# Side-chain edits in a minibinder against a DUF2935 protein

The binder covered a largely helical surface of a DUF2935 domain-containing protein from Bacillota. This surface comprised the target's N-terminal helix, a nearby tryptophan-bearing stretch, a helix toward the C-terminus and the tail beyond it. The binder was an 85-residue miniprotein with four helices.

Target sequence: MLKEDYLRILSFITQEEIYSINPIYHHLLWLPDAAGHAGAISDSLDKIEKTLKEISNGFVETFDSMHIRATELYGYMRTGVMEFPALNRLNMDVEKEMTLFKGFLKELEELIKNKEVLGTLTPLFIDHMYREECYYLTKLSQVSGVTQPKCDPTKERNE

Starting binder: QSVADLLEFVNNLREDVAFKIKAGPGGDFSDEYASEVLSALSELESAVREIISSGRSRRFDELDRRVFRYALRIISEIKEQIRRR

The two are predicted to dock like this:
Amino acid sequence: MLKEDYLRILSFITQEEIYSINPIYHHLLWLPDAAGHAGAISDSLDKIEKTLKEISNGFVETFDSMHIRATELYGYMRTGVMEFPALNRLNMDVEKEMTLFKGFLKELEELIKNKEVLGTLTPLFIDHMYREECYYLTKLSQVSGVTQPKCDPTKERNE
Amino acid sequence: QSVADLLEFVNNLREDVAFKIKAGPGGDFSDEYASEVLSALSELESAVREIISSGRSRRFDELDRRVFRYALRIISEIKEQIRRR
Repeated sequence: MLKEDYLRILSFITQEEIYSINPIYHHLLWLPDAAGHAGAISDSLDKIEKTLKEISNGFVETFDSMHIRATELYGYMRTGVMEFPALNRLNMDVEKEMTLFKGFLKELEELIKNKEVLGTLTPLFIDHMYREECYYLTKLSQVSGVTQPKCDPTKERNE
Repeated sequence: QSVADLLEFVNNLREDVAFKIKAGPGGDFSDEYASEVLSALSELESAVREIISSGRSRRFDELDRRVFRYALRIISEIKEQIRRR
């Protein structure tokens, strides 16, 4: 398992790859991952943390819905139309929702550090998620009209 | 896509190693697992360093080049965690 995973990554890195410049490919890759992160947060919260679990599950529903929208738009784009208003609207909706999710991650990190939340969440787990969502938004801003996020996915934890 | 996979891989592996070390020697962190992780990290480190030092690095944007350096930092961190356990 581990060897197969890193061999796959080495294969990608050692081969030349063409960057996708269309935001749809970022959405298809990252929206399922974001839904997975939100789901993992919900699963890692103690049952007593009903409000935080409801918030987390709300993000799951929204990211899953956006992934469906991305899949449908991708179907249309196979006809040769690569830019249209519905894609621009998805880009903006993702930027807005992901910005809210990043804020939620920061709030959770503080609660975990202060021991104010019950469950198995760790600051490292939250840091992992935050970096990947930051990477997604940064890539999205490079290929669309959304605002570049005010975060750095490679920042040292003490910066 | 491949840089995204690298970012996810090093993040996940750091968490998995930390979790398994916390569980103790009798748990999931075996000498075989440690050897496998160290071998994989050494191969990945060599590949990433080759990309950074080669002309191929120009095919990647600045964010992704920073992710390569981040990956090397996390690789070093994981190796140290394993050696000090």

All structures and binding outcomes described here were computed, not measured. Each mutant was compared with the parent sequence, meaning the best design up to that point. Edits always refer to binder residues.

## 1. Glu15Asn

Glu15Asn, in helix 1, was predicted to diminish binding. The glutamate had rested against target Leu124, Phe125 and His128 and hydrogen-bonded to the histidine. The shorter asparagine kept that bond and the Leu124 contact but covered less of the patch. The edit was not retained.

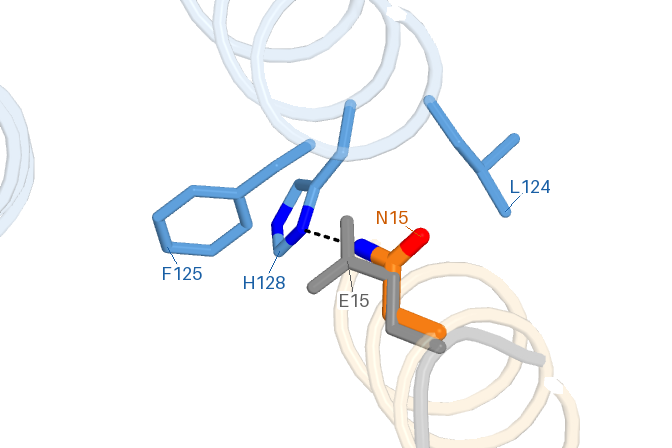
Glu15Asn beside target Leu124, Phe125 and His128, with the old side chain in gray, the new one in orange and target residues in blue. In every panel, a dashed line is a polar contact in that particular model; the text counts only contacts that most of the models share.

## 2. Val67Ile

The helix 4 edit Val67Ile was predicted to destabilize the complex and was dropped. Isoleucine kept valine's contact with target Tyr135 and added Thr154. However, binder Asp5 lost its salt bridge to target Arg8 and approached the like-charged target Glu132, suggesting that the extra bulk shifted helix 1 unfavorably.

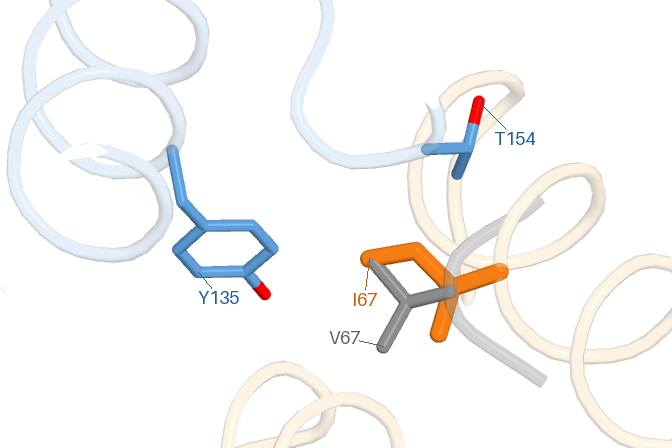
Val67Ile with target Tyr135 and Thr154.

## 3. Phe60Leu

Phe60Leu left predicted binding essentially unchanged. Neither side chain made a lasting target contact from this position in the loop before helix 4, consistent with a minor role at the interface. The parent sequence was kept.

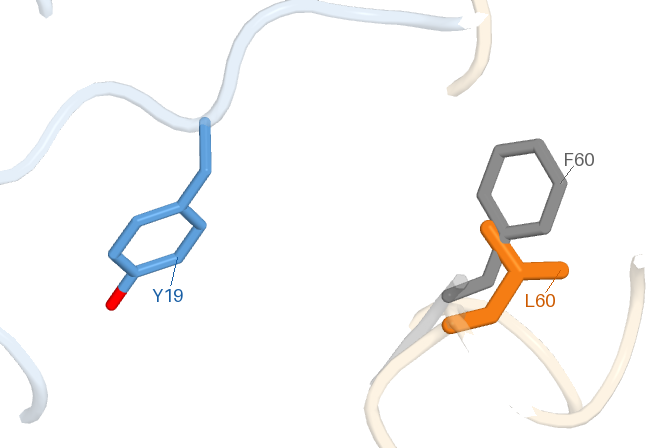
Phe60Leu near target Tyr19.

## 4. Tyr70Arg

The Tyr70Arg mutant was expected to be a much weaker binder and was rejected. The helix 4 tyrosine had lain against target Arg131 and Thr154, whereas the mutant could not be placed reliably on the target. Replacing a flat ring with a positive charge beside an arginine plausibly cost packing and introduced repulsion.

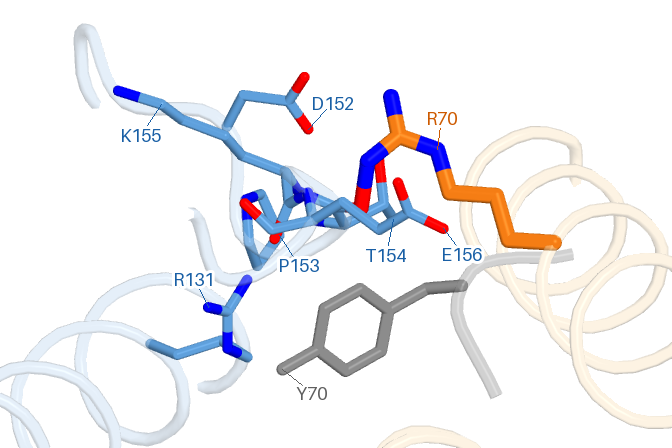
Tyr70Arg with target Arg131 and the stretch from Asp152 to Glu156.

## 5. Glu8Ile

Glu8Ile was predicted to boost binding. The helix 1 glutamate had touched target Trp30 while sitting close to the negative charges of target Asp33 and Glu132. Isoleucine preserved the tryptophan contact with a nonpolar side chain, and relief of the repulsion probably explained the gain. This mutant became the parent sequence.

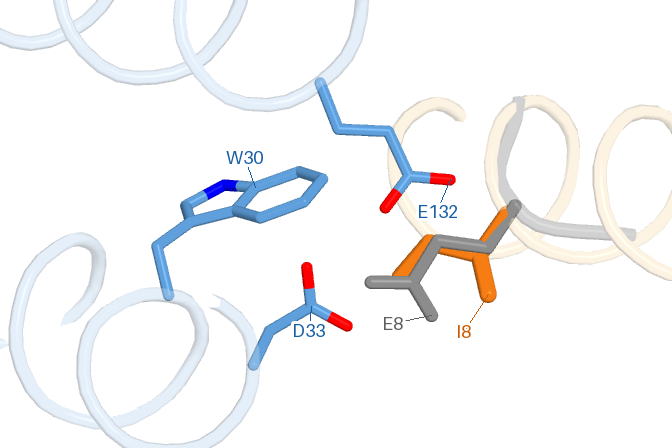
Glu8Ile with target Trp30, Asp33 and Glu132.

## 6. Leu7Val/Leu63Gln

Together, Leu7Val/Leu63Gln were predicted to destabilize the complex severely. Both leucines, in helices 1 and 4 respectively, had contacted target Tyr135. Valine only grazed target Glu132, while glutamine kept target Thr138 and Pro153 but lost Tyr135 and Lys139. Stripping nonpolar cover from the tyrosine was a likely cause, although the effects of the edits could not be separated. Both were discarded.

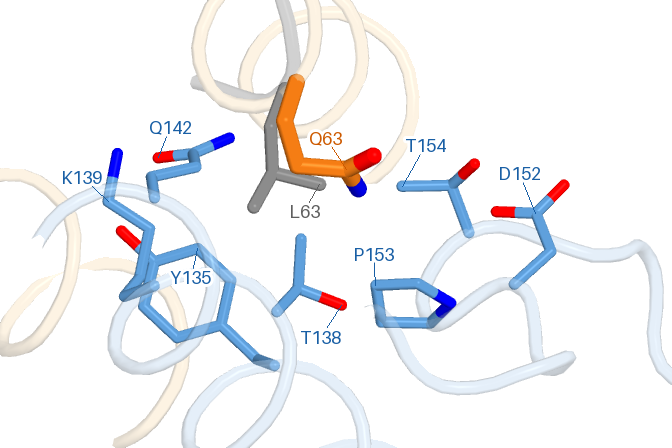
Leu63Gln with target Tyr135, Thr138, Lys139, Gln142 and Asp152 to Thr154.

## 7. Leu63Phe

Leu63Phe was expected to give a weaker binder, and leucine was retained. Phenylalanine touched the same target residues, Tyr135, Thr138, Lys139 and Pro153, so the contacts did not explain the decline. A large, rigid ring may have fitted this site less comfortably.

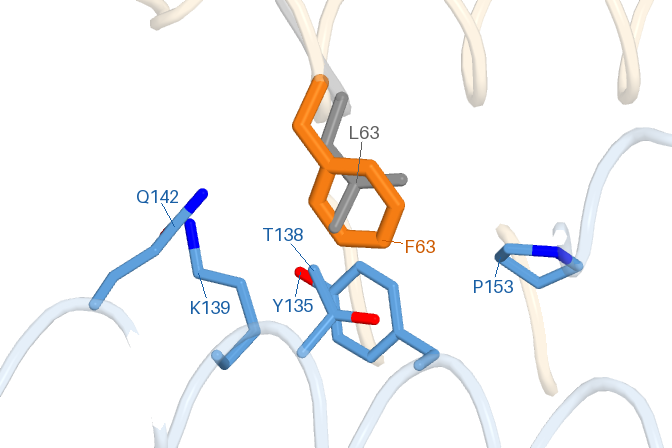
Leu63Phe with target Tyr135, Thr138, Lys139, Gln142 and Pro153.

## 8. Asp64Gly

With Asp64Gly, binding was predicted to diminish sharply. The aspartate had hydrogen-bonded to target Tyr135 and formed a salt bridge with target Lys139, and no dependable bound arrangement emerged for the mutant. Glycine can supply neither side-chain interaction and may also have loosened helix 4. The edit was rejected.

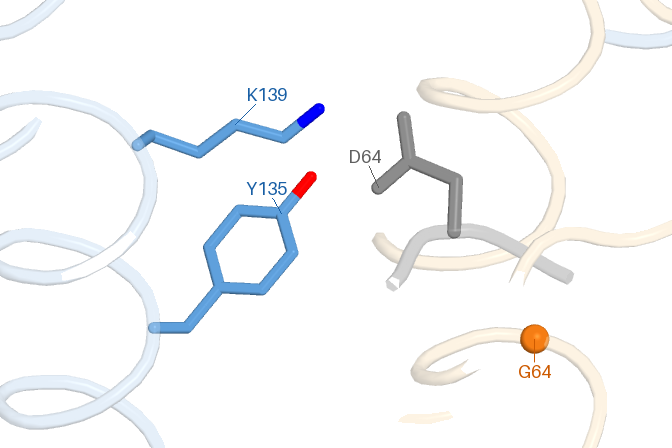
Asp64Gly with target Tyr135 and Lys139, the mutant overlaid on the pose of the parent sequence.

## 9. Glu15Asn/Ile74Thr

Glu15Asn/Ile74Thr was predicted to stabilize the complex, and both edits were carried forward. This time the asparagine touched target Phe125 as well as Leu124 and kept the hydrogen bond to His128. Position 74, in helix 4, made no persistent target contact before or after, but neighboring binder Arg73 no longer sat near the like-charged target Arg131.

Glu15Asn alone had been unfavorable in mutant 1, before Glu8Ile was present. The gain could therefore have reflected Ile74Thr, the pairing or the changed background.

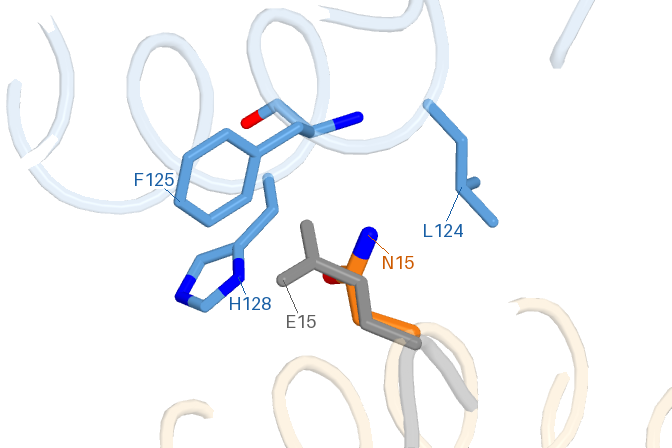
Glu15Asn with target Leu124, Phe125 and His128.

## 10. Asp61Met

The loop edit Asp61Met was predicted to diminish binding and was not kept. Methionine contacted target Tyr19 and Gln142, and its backbone hydrogen-bonded to the tyrosine. These additions apparently did not make up for losing the aspartate's salt bridge to target Lys139.

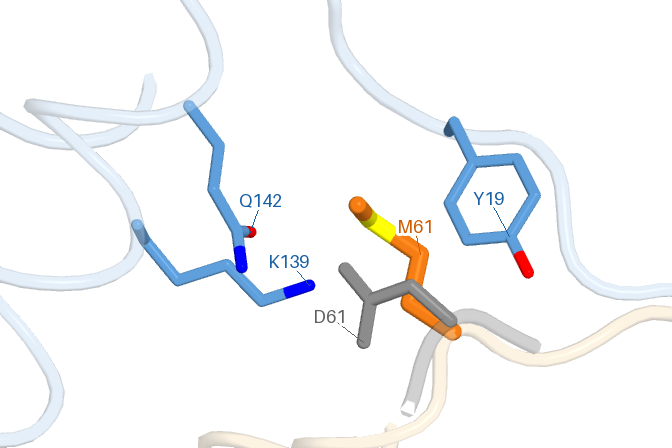
Asp61Met with target Tyr19, Lys139 and Gln142.

## 11. Arg59Ala

Arg59Ala was expected to bind about as well as the parent sequence, which stayed in place. The helix 3 arginine had leaned on target Glu16, whereas alanine merely brushed target Glu17. Contact with this target loop appeared to contribute little.

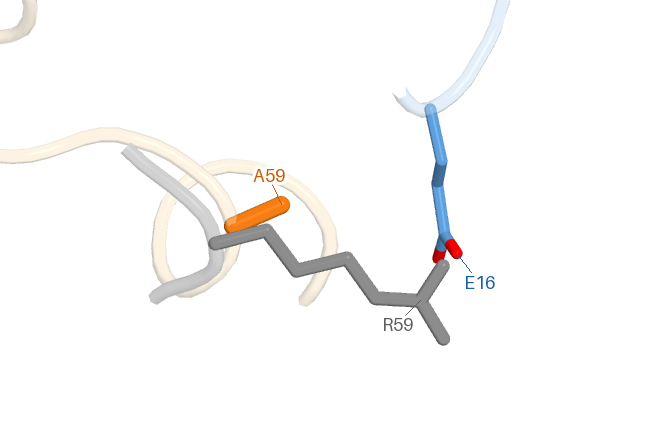
Arg59Ala beside target Glu16.

## 12. Arg14Gln

The Arg14Gln mutant was expected to be a stronger binder and became the parent sequence. In helix 1, the arginine had formed a salt bridge with target Asp127 but also lay near target Arg131 and Arg157. Neutral glutamine kept the contact with target Leu124, settled against His128 and hydrogen-bonded to both His128 and Arg157. Binder Asn11 also gained a backbone hydrogen bond to target His128, while binder Asn15 lost contact with Leu124. Exchanging repulsion for hydrogen bonds seemed to outweigh the lost salt bridge.

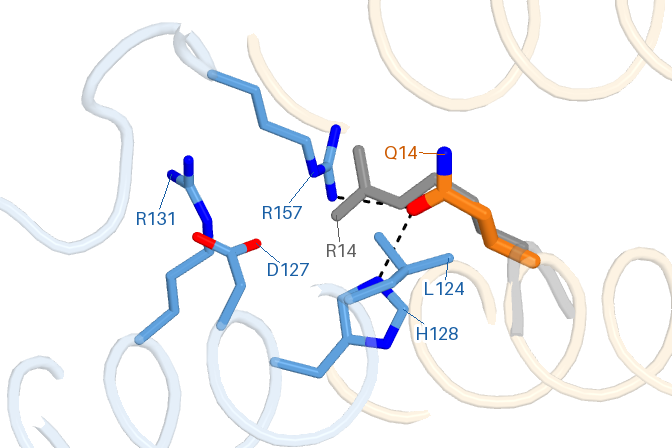
Arg14Gln with target Leu124, Asp127, His128, Arg131 and Arg157.

## 13. Tyr70His

Tyr70His was predicted to destabilize the complex, so tyrosine remained. In this parent sequence, the tyrosine touched target Arg131, Thr154 and Arg157 and hydrogen-bonded to Arg157. Histidine kept Arg131 and Thr154 but lost Arg157 altogether, probably because its smaller ring lacked the reach of the phenol.

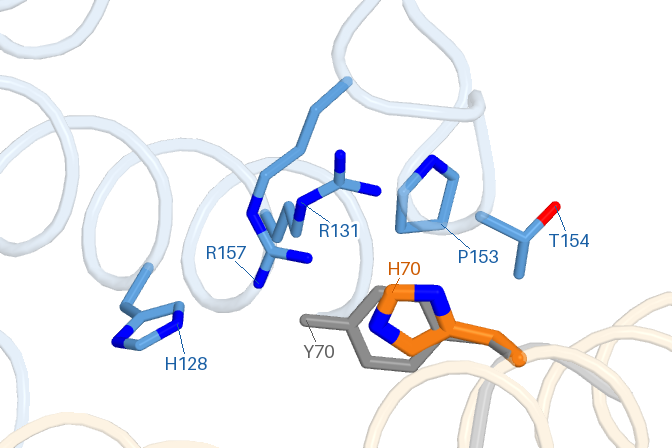
Tyr70His with target His128, Arg131, Pro153, Thr154 and Arg157.

## 14. Asn15Phe/Phe60Tyr

No clear change in binding was predicted for Asn15Phe/Phe60Tyr, and neither edit was adopted. Phenylalanine at position 15 kept the contact with target Phe125 but gave up His128, while the new loop tyrosine reached target Glu17. The effects may have been small or may have offset each other.

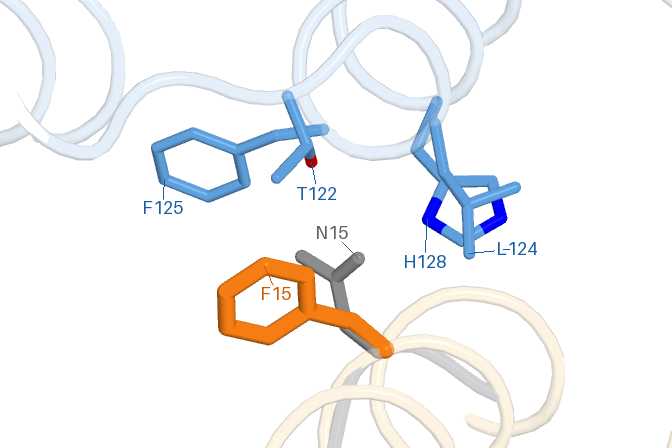
Asn15Phe with target Thr122, Leu124, Phe125 and His128.

## 15. Phe9Asp/Glu43Lys

Phe9Asp/Glu43Lys left the predicted stability of the complex about the same, and the parent sequence was kept. Binder Phe9, in helix 1, had contacted target Leu2, Asp5, Tyr6 and Ile9, and binder Glu43, in helix 2, had hydrogen-bonded to target Tyr6. Neither replacement held a steady contact, and binder Leu6 also parted from target Ile9 and Ile13. The contacts did not account for so mild a result, though it suggested that the target's N-terminal helix mattered less than its coverage implied.

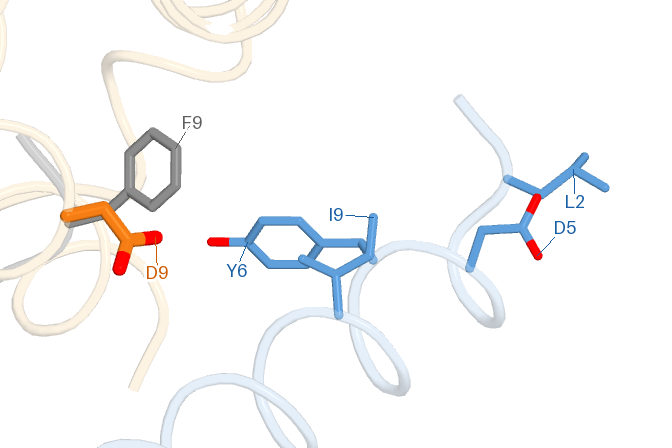
Phe9Asp with target Leu2, Asp5, Tyr6 and Ile9.

## 16. Glu36Asp

Glu36Asp, in helix 2, was predicted to have little effect on binding and was not carried forward. The shorter aspartate scarcely reached target Leu2, which the glutamate had touched. That contact had come and gone among earlier mutants, as might be expected at the rim of an interface.

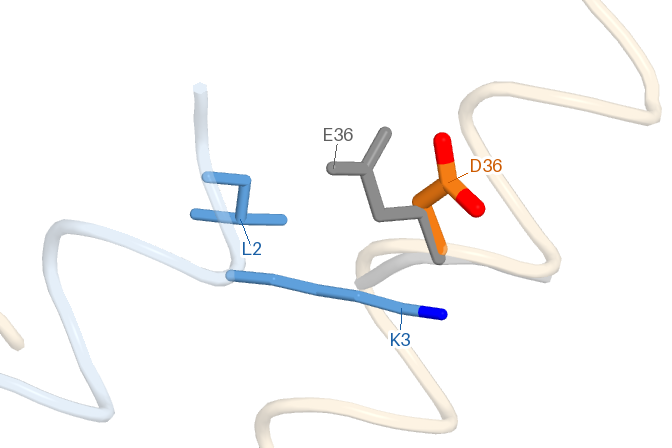
Glu36Asp with target Leu2 and Lys3.

## 17. Glu43Asp/Leu63Val

The Glu43Asp/Leu63Val mutant was expected to be a comparable binder and did not replace the parent sequence. Aspartate preserved the contact and hydrogen bond with target Tyr6. Valine lost target Lys139 but kept Tyr135, Thr138 and Pro153, and binder Asp61 gained a hydrogen bond to target Gln142. A smaller aliphatic residue thus appeared tolerable at position 63, at least in this pairing.

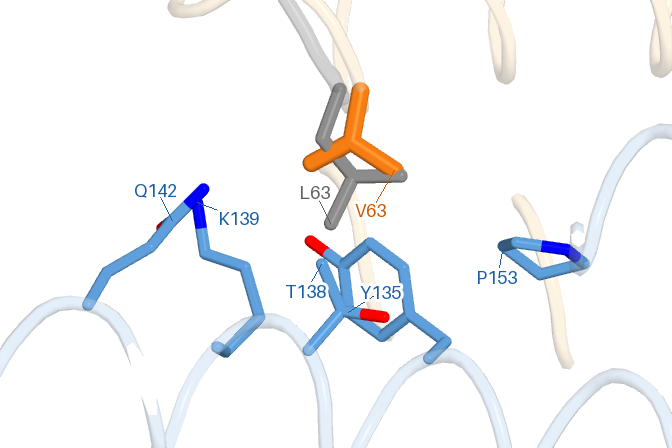
Leu63Val with target Tyr135, Thr138, Lys139, Gln142 and Pro153.

## 18. Leu13Ala/Tyr70Arg

Leu13Ala/Tyr70Arg was predicted to diminish binding greatly and was rejected. Shortening the helix 1 leucine removed only a glancing contact with target Leu2. Arginine at position 70 kept target Thr154 and formed a salt bridge with Glu156, but it lost the hydrogen bond to Arg157 and placed positive charge near both Arg131 and Arg157. Mutant 4 pointed to Tyr70Arg as the likely main cause, although a contribution from Leu13Ala could not be excluded.

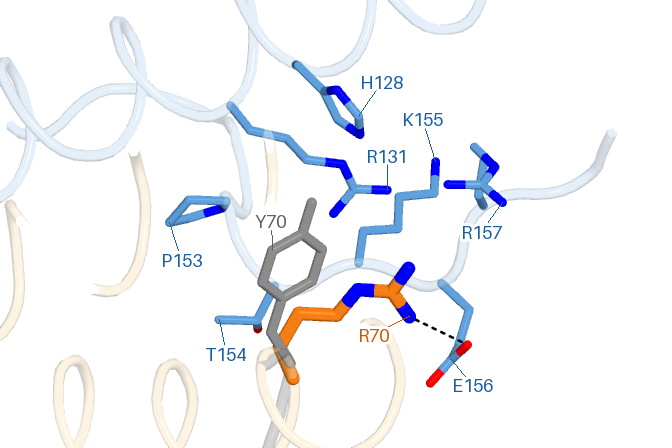
Tyr70Arg with target His128, Arg131 and the stretch from Pro153 to Arg157.

## Final design and target preferences

The best design overall was mutant 12, which carried Glu8Ile/Arg14Gln/Glu15Asn/Ile74Thr. It was expected to be a much stronger binder than the starting design, and its interface was modelled with confidence.

Final binder: QSVADLLIFVNNLQNDVAFKIKAGPGGDFSDEYASEVLSALSELESAVREIISSGRSRRFDELDRRVFRYALRTISEIKEQIRRR

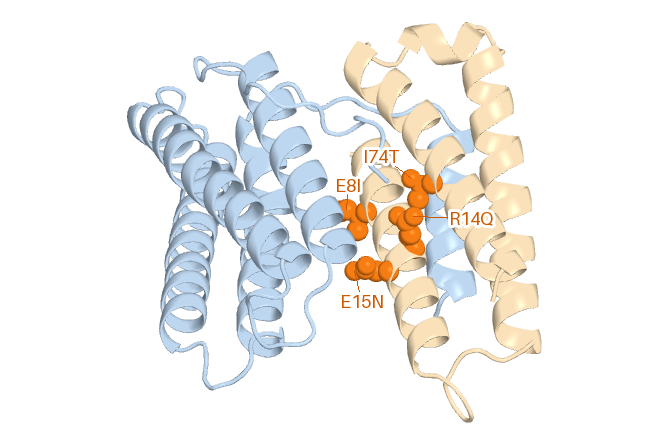
The whole final complex, with the target in pale blue, the binder in pale orange and side chains that differ from the start as orange spheres.

The predictions favored an interface carried by binder helices 1 and 4, facing the target's Trp30, its Leu124 to Lys139 stretch and its tail. Around target Tyr135, they favored modest aliphatic side chains, namely binder Leu7, Leu63 and Val67, with valine tolerated at 63 in one pairing. Binder Asp61 and Asp64 suited target Lys139, and Asp64 also bonded to Tyr135. Position 70 did best with tyrosine, whose ring and hydroxyl spanned target Arg131 and Arg157.

Where the target had clustered charges, the predictions preferred neutral residues: nonpolar isoleucine at binder position 8, against Trp30, and hydrogen-bonding glutamine at 14, beside His128 and Arg157. The preference at position 15 depended on context, and positions 9, 36, 43, 59 and 60 appeared comparatively permissive. The features to avoid, according to the predictions, were negative charge at 8, positive charge at 14 or 70, added bulk at 63 or 67, loss of either aspartate at 61 or 64, and reduced nonpolar cover over target Tyr135.